Side-chain substitutions in a minibinder against a Burkholderiales nudix hydrolase

The binder covers a surface of strands and loops, edged by helices, on a MutT/nudix-family hydrolase from Burkholderiales. Hydrophobic patches lie among histidines and arginines, and the surrounding loops carry acidic groups. The binder is a helical protein of 63 residues. All structures here are computed, and every gain, loss or tie is likewise an estimate rather than a measurement.

Target sequence: MEPQPHPSTPVRRSMRLVLLNGRDELLLMKVALPDRTFWCTIGGGMDAGETPQQAARRELREETGLTDRDVVWGPPVWYGEHRLQRDGVLTLHQETFLLVRTVCTDVSTDRMTEQERQVVKSFKWWSLAALKKTREFVVPPSLVRHLEPLLAGAIPSHTLQIDLGNERRPA

Starting binder: MTEAEKELYRALEEAGKIGKNSIPNRMKALSDFLKRNEDNPDLPLLVYKGLTYIFDAPEEMRK

Predicted complex (target, then binder):
């Protein structure tokens, strides 16, 4: 394994949840802008001092109300990075996607943070077929490409490094 | 970095200087950016970067 480069850039680590129900549907959050909507995986940034597992459990509870007793925790299946610029400073964002399964179908927003409540409109369980058909924006753009083999039973033996973008929309 | 990406970050940076509530201002800026760039084939990635910018700032850059 090559040595890690020594980053001089600020880094943000996030835990995303590939949360699947008993029908192999993926839970996504709807984020609303004034004239359009997006769908993204649940999860978010790790707080200072958290382990990846602590962050994943906290995000699950905050966004869905589900706890450890409601889910079966699987492995980290995907890892991706993207870079942004803030005030002339490059920032690195590291996204880890954790496989999680549940038999529950109802989620609760009672514990959602006020910041999330301002922008998260709803939740939906998406089938793979629906994700392939939708013209709505789903982020990361590569989500469907990587979800399809996962649902066919090809769970990676090690976390797969994925490209978070550059997925072309069907013509 | 593409020109569209530079435009995105400038818009989000300027929106963060307005008033007290940077998240609503940045969400509006993102919406306006998407309208100006709706034909860009990389728009889903630009959306993802914009949402990441708004909600996932590194701790040392949060105020």
């Amino acid at each position: 394994m090559e040595p890690q480069p020594h980053p001089s850039t600020p880094v943000r680590r996030s835990m995303r949840l590939v949360l699947l129900n008993g029908r192999d549907e993926l839970l996504l959050m709807k984020v609303a802008l004034p004239d359009r909507t997006f769908w993204c995986t649940i999860g978010g940034g790790m707080d200072a001092g958290e382990t990846p597992q602590q962050a994943a459990r906290r995000e699950l509870r905050e966004e869905t109300g589900l706890t450890d007793r409601d889910v079966v925790w699987g492995p980290p299946v995907w890892y991706g990075e993207h870079r942004l610029q803030r005030d002339g400073v490059l920032t690195l964002h590291q996204e880890t996607f954790l496989l999680v399964r549940t038999v529950c179908t109802d989620v609760s927003t009672d514990r959602m943070t006020e910041q999330e409540r301002q922008v998260v409109k709803s939740f939906k369980w998406w089938s793979l077929a629906a994700l392939k058909k939708t013209r709505e924006f789903v982020v990361p753009p590569s989500l469907v490409r990587h979800l399809e083999p996962l649902l066919a039973g090809a769970i990676p033996s090690h976390t797969l490094q994925i490209d978070l973008g550059n997925e072309r929309r069907p013509a | 970095m593409t020109e569209a990406e530079k435009e995105l970050y400038r818009a989000l940076e300027e929106a963060g200087k307005i008033g007290k509530n940077s998240i609503p201002n940045r969400m509006k800026a993102l919406s306006d950016f998407l309208k100006r760039n709706e034909d860009n084939p990389d728009l889903p990635l630009l959306v993802y970067k914009g949402l990441t910018y708004i909600f996932d700032a590194p701790e040392e850059m949060r105020k």

The binder's third helix supplies most of the interface, with Tyr48 hydrogen-bonded to target Glu95 and Thr52 to target His82. Its second helix lies along target Leu33 to Phe38, and its first reaches target Leu84 to Asp87. Each mutant is built on the baseline, the best design so far. Residues belong to the binder unless marked as the target's.

Lys35→Leu with Pro41→Arg yields a binder predicted to grip the target about as firmly as the baseline. Leu35 still touches target Asp35 but gives up the salt bridge, while Arg41, like the proline, only grazes the target. The starting design stays as the baseline.

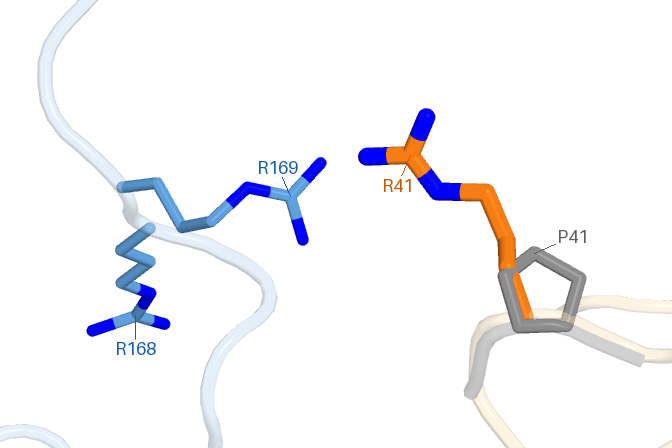
Pro41→Arg near target Arg168 and Arg169, with the old side chain gray, the new one orange and target residues blue. In every panel, a dashed line is a polar contact in that particular model; the text goes by what most predictions agree on, which may be fewer bonds.

With Met27→Phe and Val47→Ile, the binder may well bind much as before, by prediction. Phe27 covers the same target Leu33 and Val119 as methionine, and Ile47 adds target Val139 to Phe38 and Phe137. These patches seem to accept extra hydrophobic bulk without rewarding it, and neither substitution is kept.

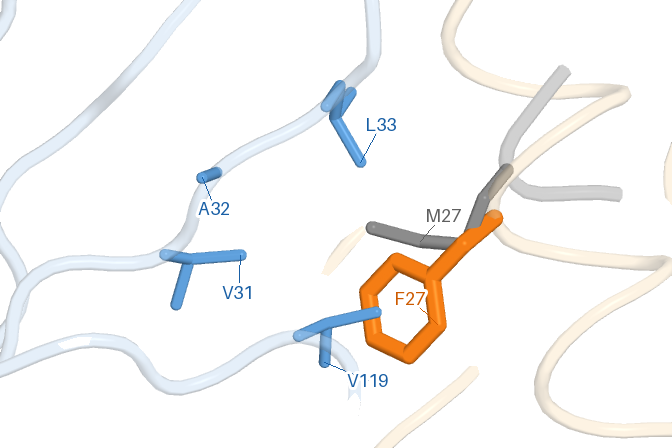
Met27→Phe beside target Val31, Leu33 and Val119.

Against the baseline, the mutant with Glu13→Asp, Leu45→Ala and Ala57→Val likely wins on predicted binding. The shorter Asp13 remains near the negative charge of target Asp87 but now hydrogen-bonds to its backbone. Val57 rests against target Arg86, which alanine hardly reached, and Ala45 preserves the contact with target Gly165. The new bond and packing may both contribute. This mutant becomes the baseline.

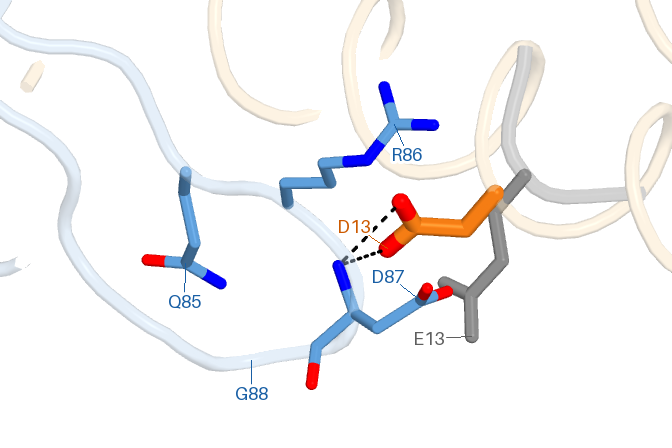
Glu13→Asp beside target Gln85, Arg86 and Asp87.

If you make Ser31→Met, Leu34→Phe and Asp56→Tyr, predicted binding goes down. Met31 touches target Leu33 but loses serine's hydrogen bonds to target Asp35. Tyr56 lies against target Arg12, Gly45 and His93, giving up hydrogen bonds to target Ser14 and His93. Phe34 gains packing on target Arg36, Phe38 and Phe137, so added bulk apparently fails to repay the lost polar contacts. The baseline stands.

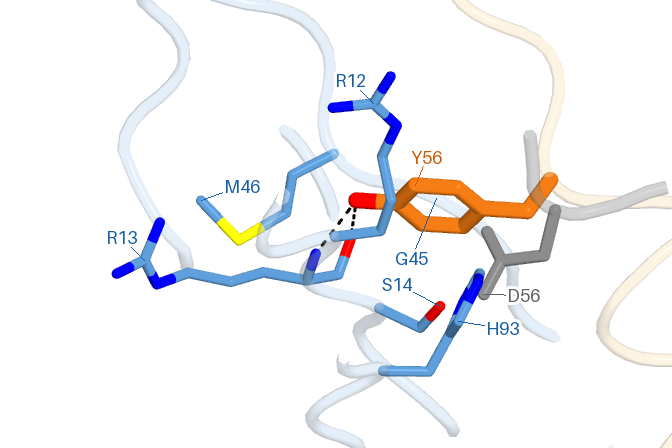
Asp56→Tyr among target Arg12, Ser14, Gly45 and His93.

The Leu43→Phe, Glu60→Asp mutant is modelled to bind about as tightly as the baseline. Position 43 still meets target Phe137, and position 60 target Pro10. A salt bridge appears between Glu38 and target Arg36, while Val47 loses target Phe137. The pair is set aside.

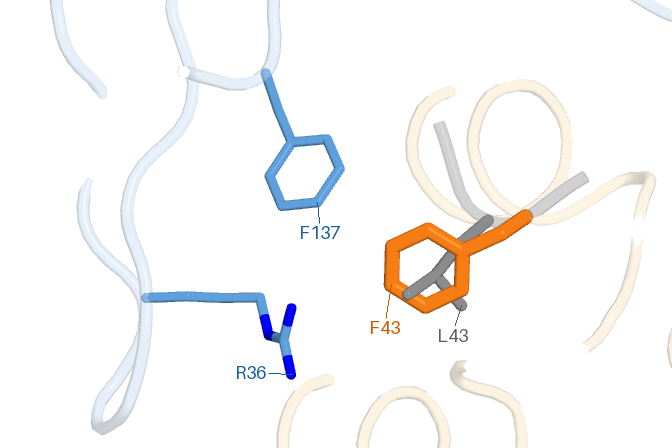
Leu43→Phe beside target Arg36 and Phe137.

Ala45→His with Arg62→Gln leaves computed binding essentially as is. His45 reaches target Pro141 as well as Gly165, and Gln62 removes a positive charge from beside target Arg12. Both look helpful chemically, yet no clear benefit follows, and the baseline is unchanged.

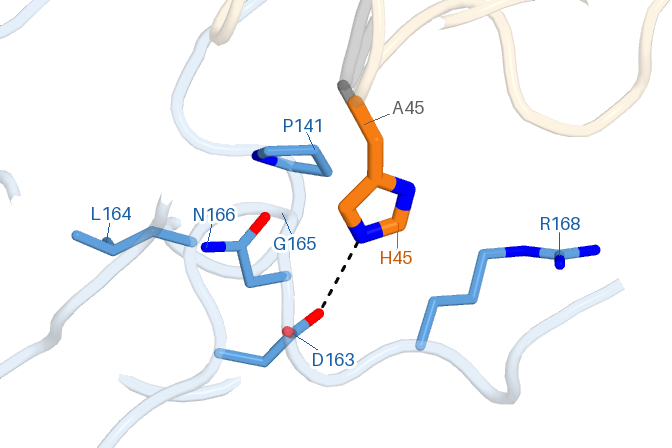
Ala45→His near target Pro141, Leu164 and Gly165.

Combining Tyr9→Phe, Ser22→Pro and Leu43→Phe yields a binder expected to grip more firmly than the baseline. Phe9 retains target Leu84 and Gln85, and Phe43 retains target Phe137. Position 22 has no lasting target contact either way, but its neighbours now engage target Gln118, Asn21 by a hydrogen bond and Ile23 by packing. Proline may settle the start of the second helix, though its effect is not isolated. All three are carried forward.

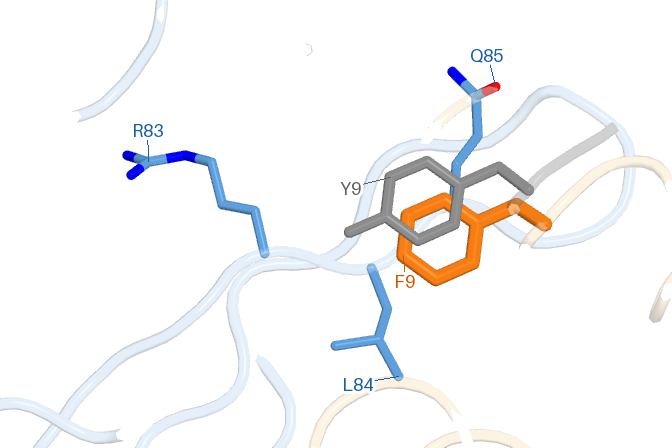
Tyr9→Phe beside target Arg83, Leu84 and Gln85.

With Phe9→Lys, Leu34→Val and Glu59→Ser, the binder is predicted to bind far less avidly. It cannot be placed reliably on the target, so its new contacts are unknown. In the baseline, Phe9 covers target Leu84 and Gln85, Leu34 meets target Arg36 and Phe38, and Glu59 hydrogen-bonds to the backbone of target Ala48. Disturbing any of these could matter. The mutant is dropped.

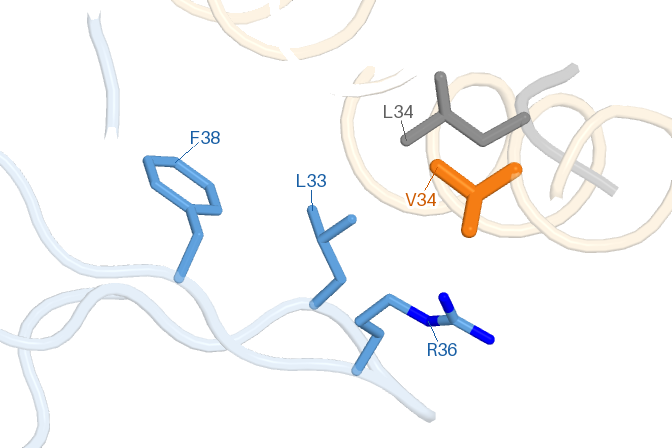
Leu34→Val near target Leu33, Arg36 and Phe38.

Against the baseline, Phe43→Val with Tyr53→Glu and Arg62→Asn likely loses heavily on computed binding. Val43 no longer reaches target Phe137, and Asn62 trades a salt bridge with target Asp47 for contact with target Gln115. Glu53 keeps tyrosine's contacts with target Arg86 and even adds a salt bridge, but elsewhere Glu38 parts from target Arg36. The new charge pair seems too little compensation, and nothing is kept.

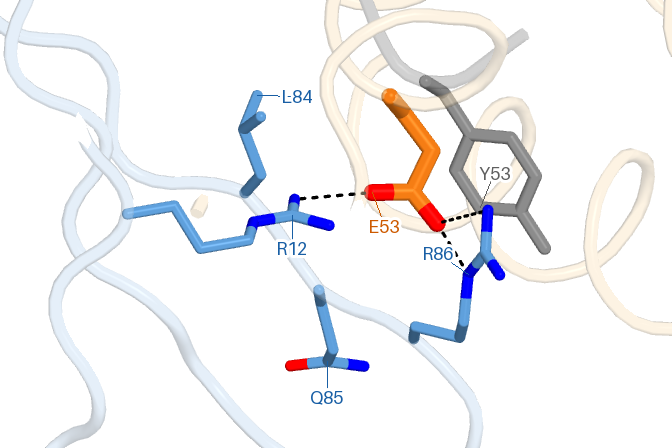
Tyr53→Glu near target Arg12, Leu84 and Arg86.

If you make Arg26→Trp, Lys49→Ser and Glu59→Tyr, predicted binding stays roughly put. Ser49 loses lysine's packing and its hydrogen bond to the backbone of target Arg83. Trp26 removes a like charge near target Arg86, while Tyr59 lets go of target Asp47 and Ala48. Relieved repulsion may offset lost contact. The baseline holds.

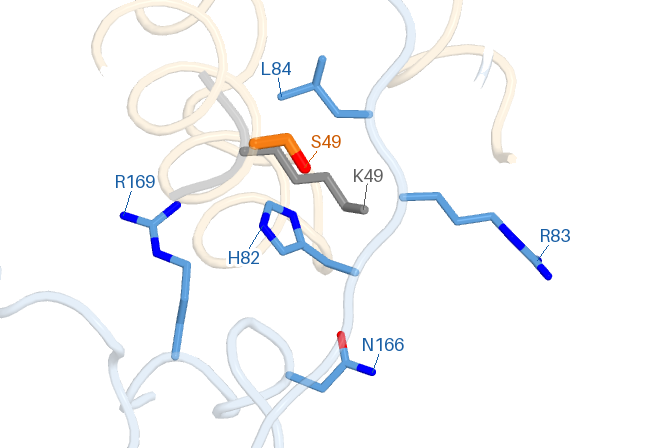
Lys49→Ser beside target His82, Arg83 and Leu84.

The Lys17→Tyr, Asp56→Glu mutant is computed to bind about as tightly as the baseline. Neither residue at position 17 holds a target contact. Glu56 preserves the salt bridge to target Arg12 and packs against target Arg86 instead of His93, suggesting that either acid fits. Neither change is adopted.

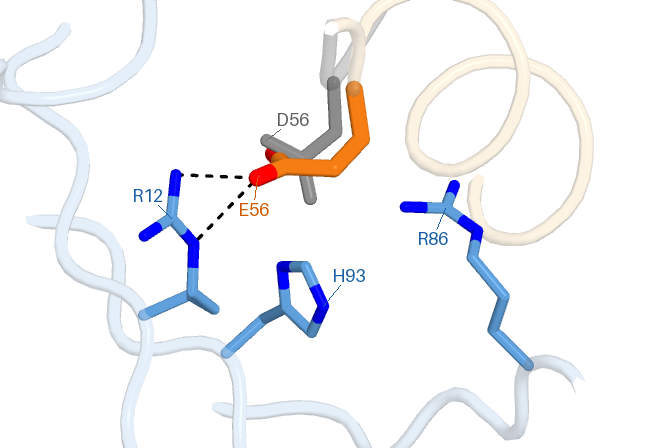
Asp56→Glu among target Arg12, Arg86 and His93.

Phe9→Glu with Phe55→Gln leaves modelled binding about where it is. Glu9 loses target Leu84 but hydrogen-bonds to the backbone of target Gln85. Gln55 exchanges a hydrophobic cluster, target Met29, Val31, Val119 and Val120, for a hydrogen bond to target Arg16. The polar bonds may make up for the lost packing. The baseline keeps both phenylalanines.

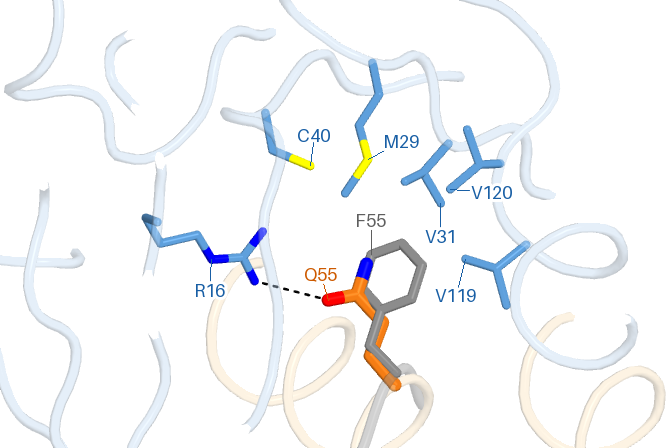
Phe55→Gln among target Arg16, Met29, Val31, Val119 and Val120.

Phe9→Asn with Ser31→Leu yields a binder predicted to grip far less firmly than the baseline. Asn9 touches target Gln85 but loses Leu84, without the hydrogen bond that glutamate made. Leu31 adds contact with target Arg36 but cannot hydrogen-bond to target Asp35. The Met31 mutant also lacked that bond, which suggests serine matters, although neither replacement is tested alone. The baseline is retained.

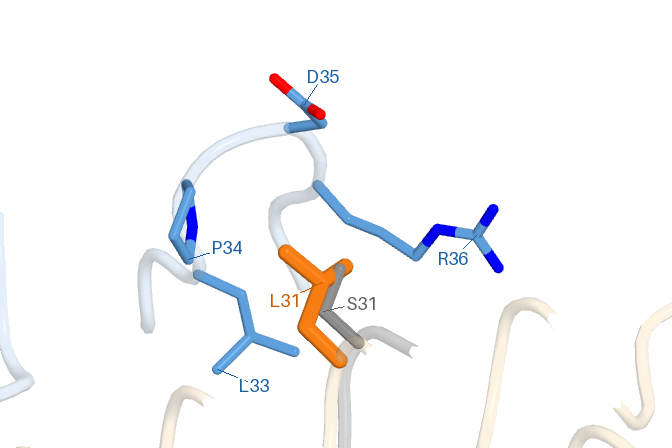
Ser31→Leu beside target Leu33, Pro34, Asp35 and Arg36.

With Asp13→Tyr, Phe43→Met and Leu51→Tyr, the binder is expected to bind much less avidly. No dependable arrangement of the complex emerges. The baseline has Asp13 bonded to the backbone of target Asp87, Phe43 against target Phe137 and Leu51 against target Phe38. Tyrosine might crowd that last site, but the cause is unresolved. The mutant is discarded.

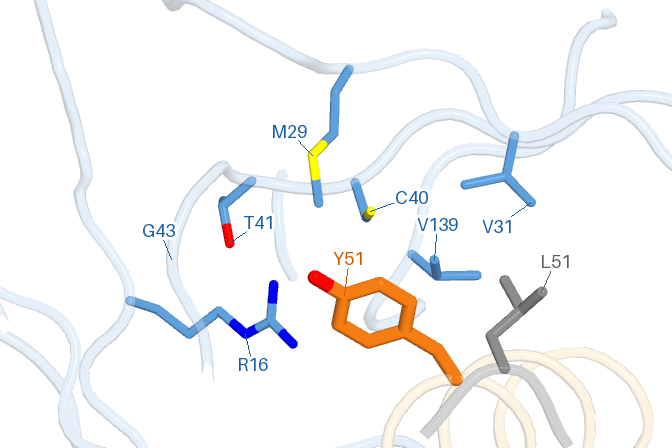
Leu51→Tyr, laid onto the earlier design's pose, near target Arg16, Met29, Val31 and Cys40.

Against the baseline, Pro44→Tyr with Pro58→Val likely wins on modelled binding. Pro44 touched only target Pro141, whereas Tyr44 spreads over target Phe137, Val139 and Pro141. Val58 meets target Gln115 and Glu116, where proline had no stable contact. Broader packing is a plausible cause, and removing the prolines may also regularize the third helix. Both substitutions enter the baseline.

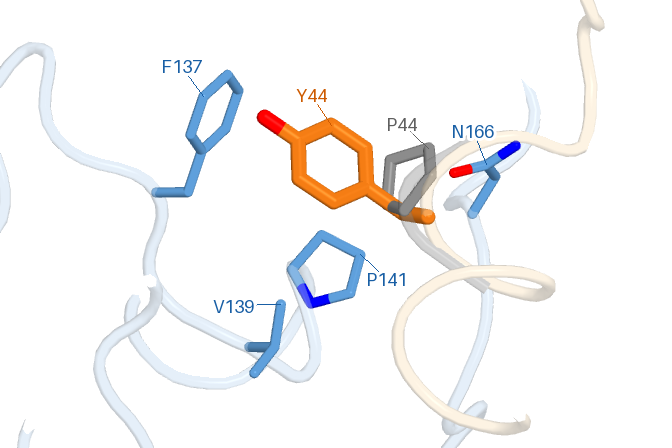
Pro44→Tyr beside target Phe137, Val139 and Pro141.

If you make Asp42→Glu and Tyr53→Arg, predicted binding drops sharply. The binder's placement becomes uncertain. Asp42 only brushed target Asn166, while Tyr53 lay against target Arg86, where arginine could be repelled. Since the Glu53 mutant also fared badly, loss of the aromatic ring is a more consistent inference than charge alone. The baseline remains.

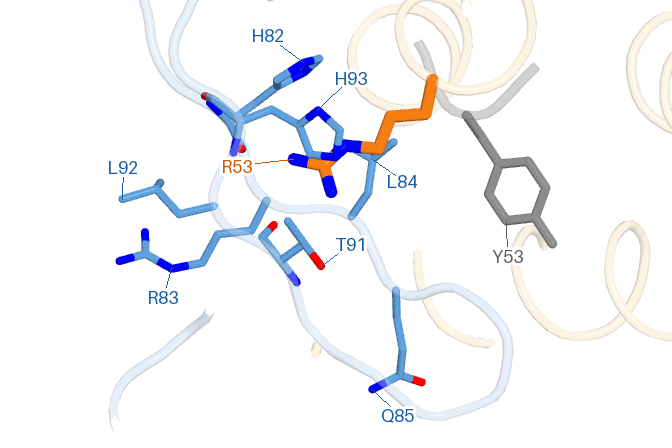
Tyr53→Arg, laid onto the earlier design's pose, near target His82, Leu84 and His93.

The Lys28→Arg, Lys35→Arg, Glu38→Tyr mutant is predicted to bind about as tightly as the baseline. Arg28 loosens the contact with target Pro34, and Arg35 conserves the salt bridge to target Asp35. Tyr38 swaps a salt bridge with target Arg36 for a backbone hydrogen bond with target Arg169. This edge appears tolerant, and none of the three is kept.

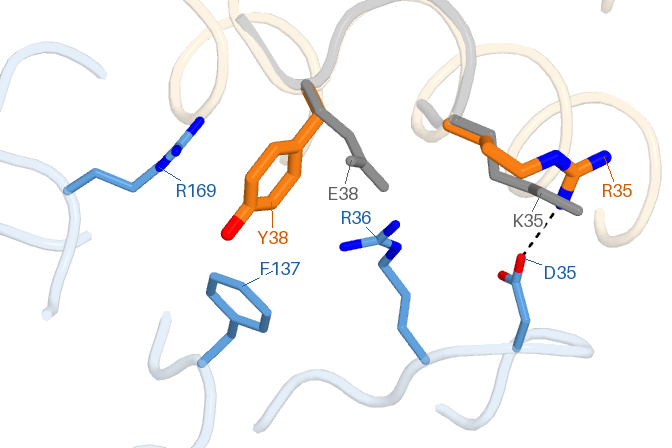
Lys35→Arg and Glu38→Tyr near target Asp35, Arg36, Phe137 and Arg169.

Leu30→Tyr with Phe43→Tyr and Glu59→Asp leaves computed binding much as it is. Tyr30 reaches target Phe38 as well as Leu33, and Tyr43 hydrogen-bonds to target Arg36, which phenylalanine only skimmed. Asp59 bonds to the backbone of target Gly45 but stays near the target's own Glu59. Losses elsewhere, including Tyr44's contact with target Val139, may cancel these gains. The baseline is unchanged.

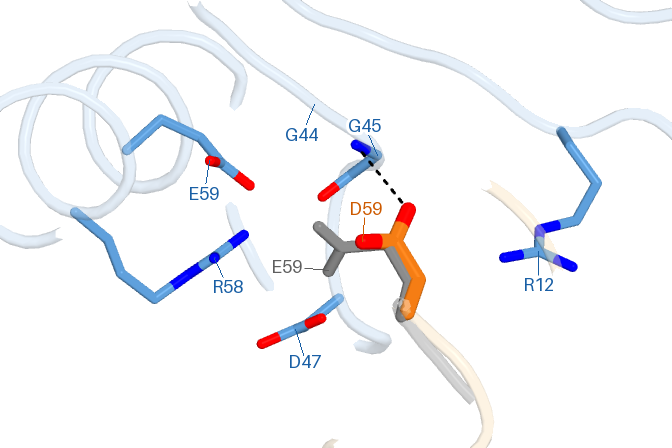
Binder Glu59→Asp near target Gly45, Asp47, Arg58 and Glu59.

The best design overall carries Tyr9→Phe, Glu13→Asp, Ser22→Pro, Leu43→Phe, Pro44→Tyr, Leu45→Ala, Ala57→Val and Pro58→Val. Its predicted binding is far better than that of the starting design, and its interface is modelled with confidence.

Final binder: MTEAEKELFRALDEAGKIGKNPIPNRMKALSDFLKRNEDNPDFYALVYKGLTYIFDVVEEMRK

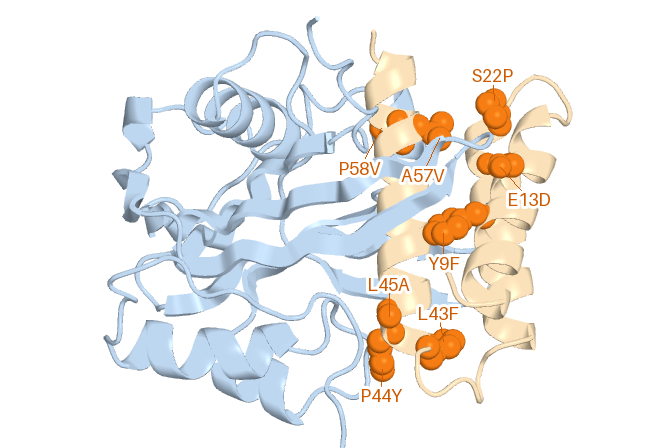
The final complex, with the target pale blue, the binder pale orange and side chains that differ from the start as orange spheres.

The predictions favor a third helix that lays hydrophobic side chains over the target's nonpolar patches: Tyr44 on target Phe137, Val139 and Pro141, Val47 and Leu51 on target Phe38, and Phe55 around target Val119, though a hydrogen-bonding glutamine is tolerated at 55. Tyr44 and Val58 together are preferred to prolines. Tyr48 and Thr52 supply central hydrogen bonds to target Glu95 and His82, but are never varied, so their importance is inferred from structure alone.

Around this core, the favored design has a small hydrogen-bonding serine at 31 for target Asp35, aspartate at 13 for the backbone of target Asp87, an acid at 56 for target Arg12, and an aromatic ring at 53 against target Arg86. Position 9 appears to need either ring packing on target Leu84 or a hydrogen bond to target Gln85.

The predictions argue against bulky hydrophobics at 31 and either charge at 53, and more tentatively against replacing Leu34 or Leu51, always with the caveat that these changes come in combination with others. Extra bulk on patches already covered, or reshuffled charges at the rim, generally brings no predicted gain.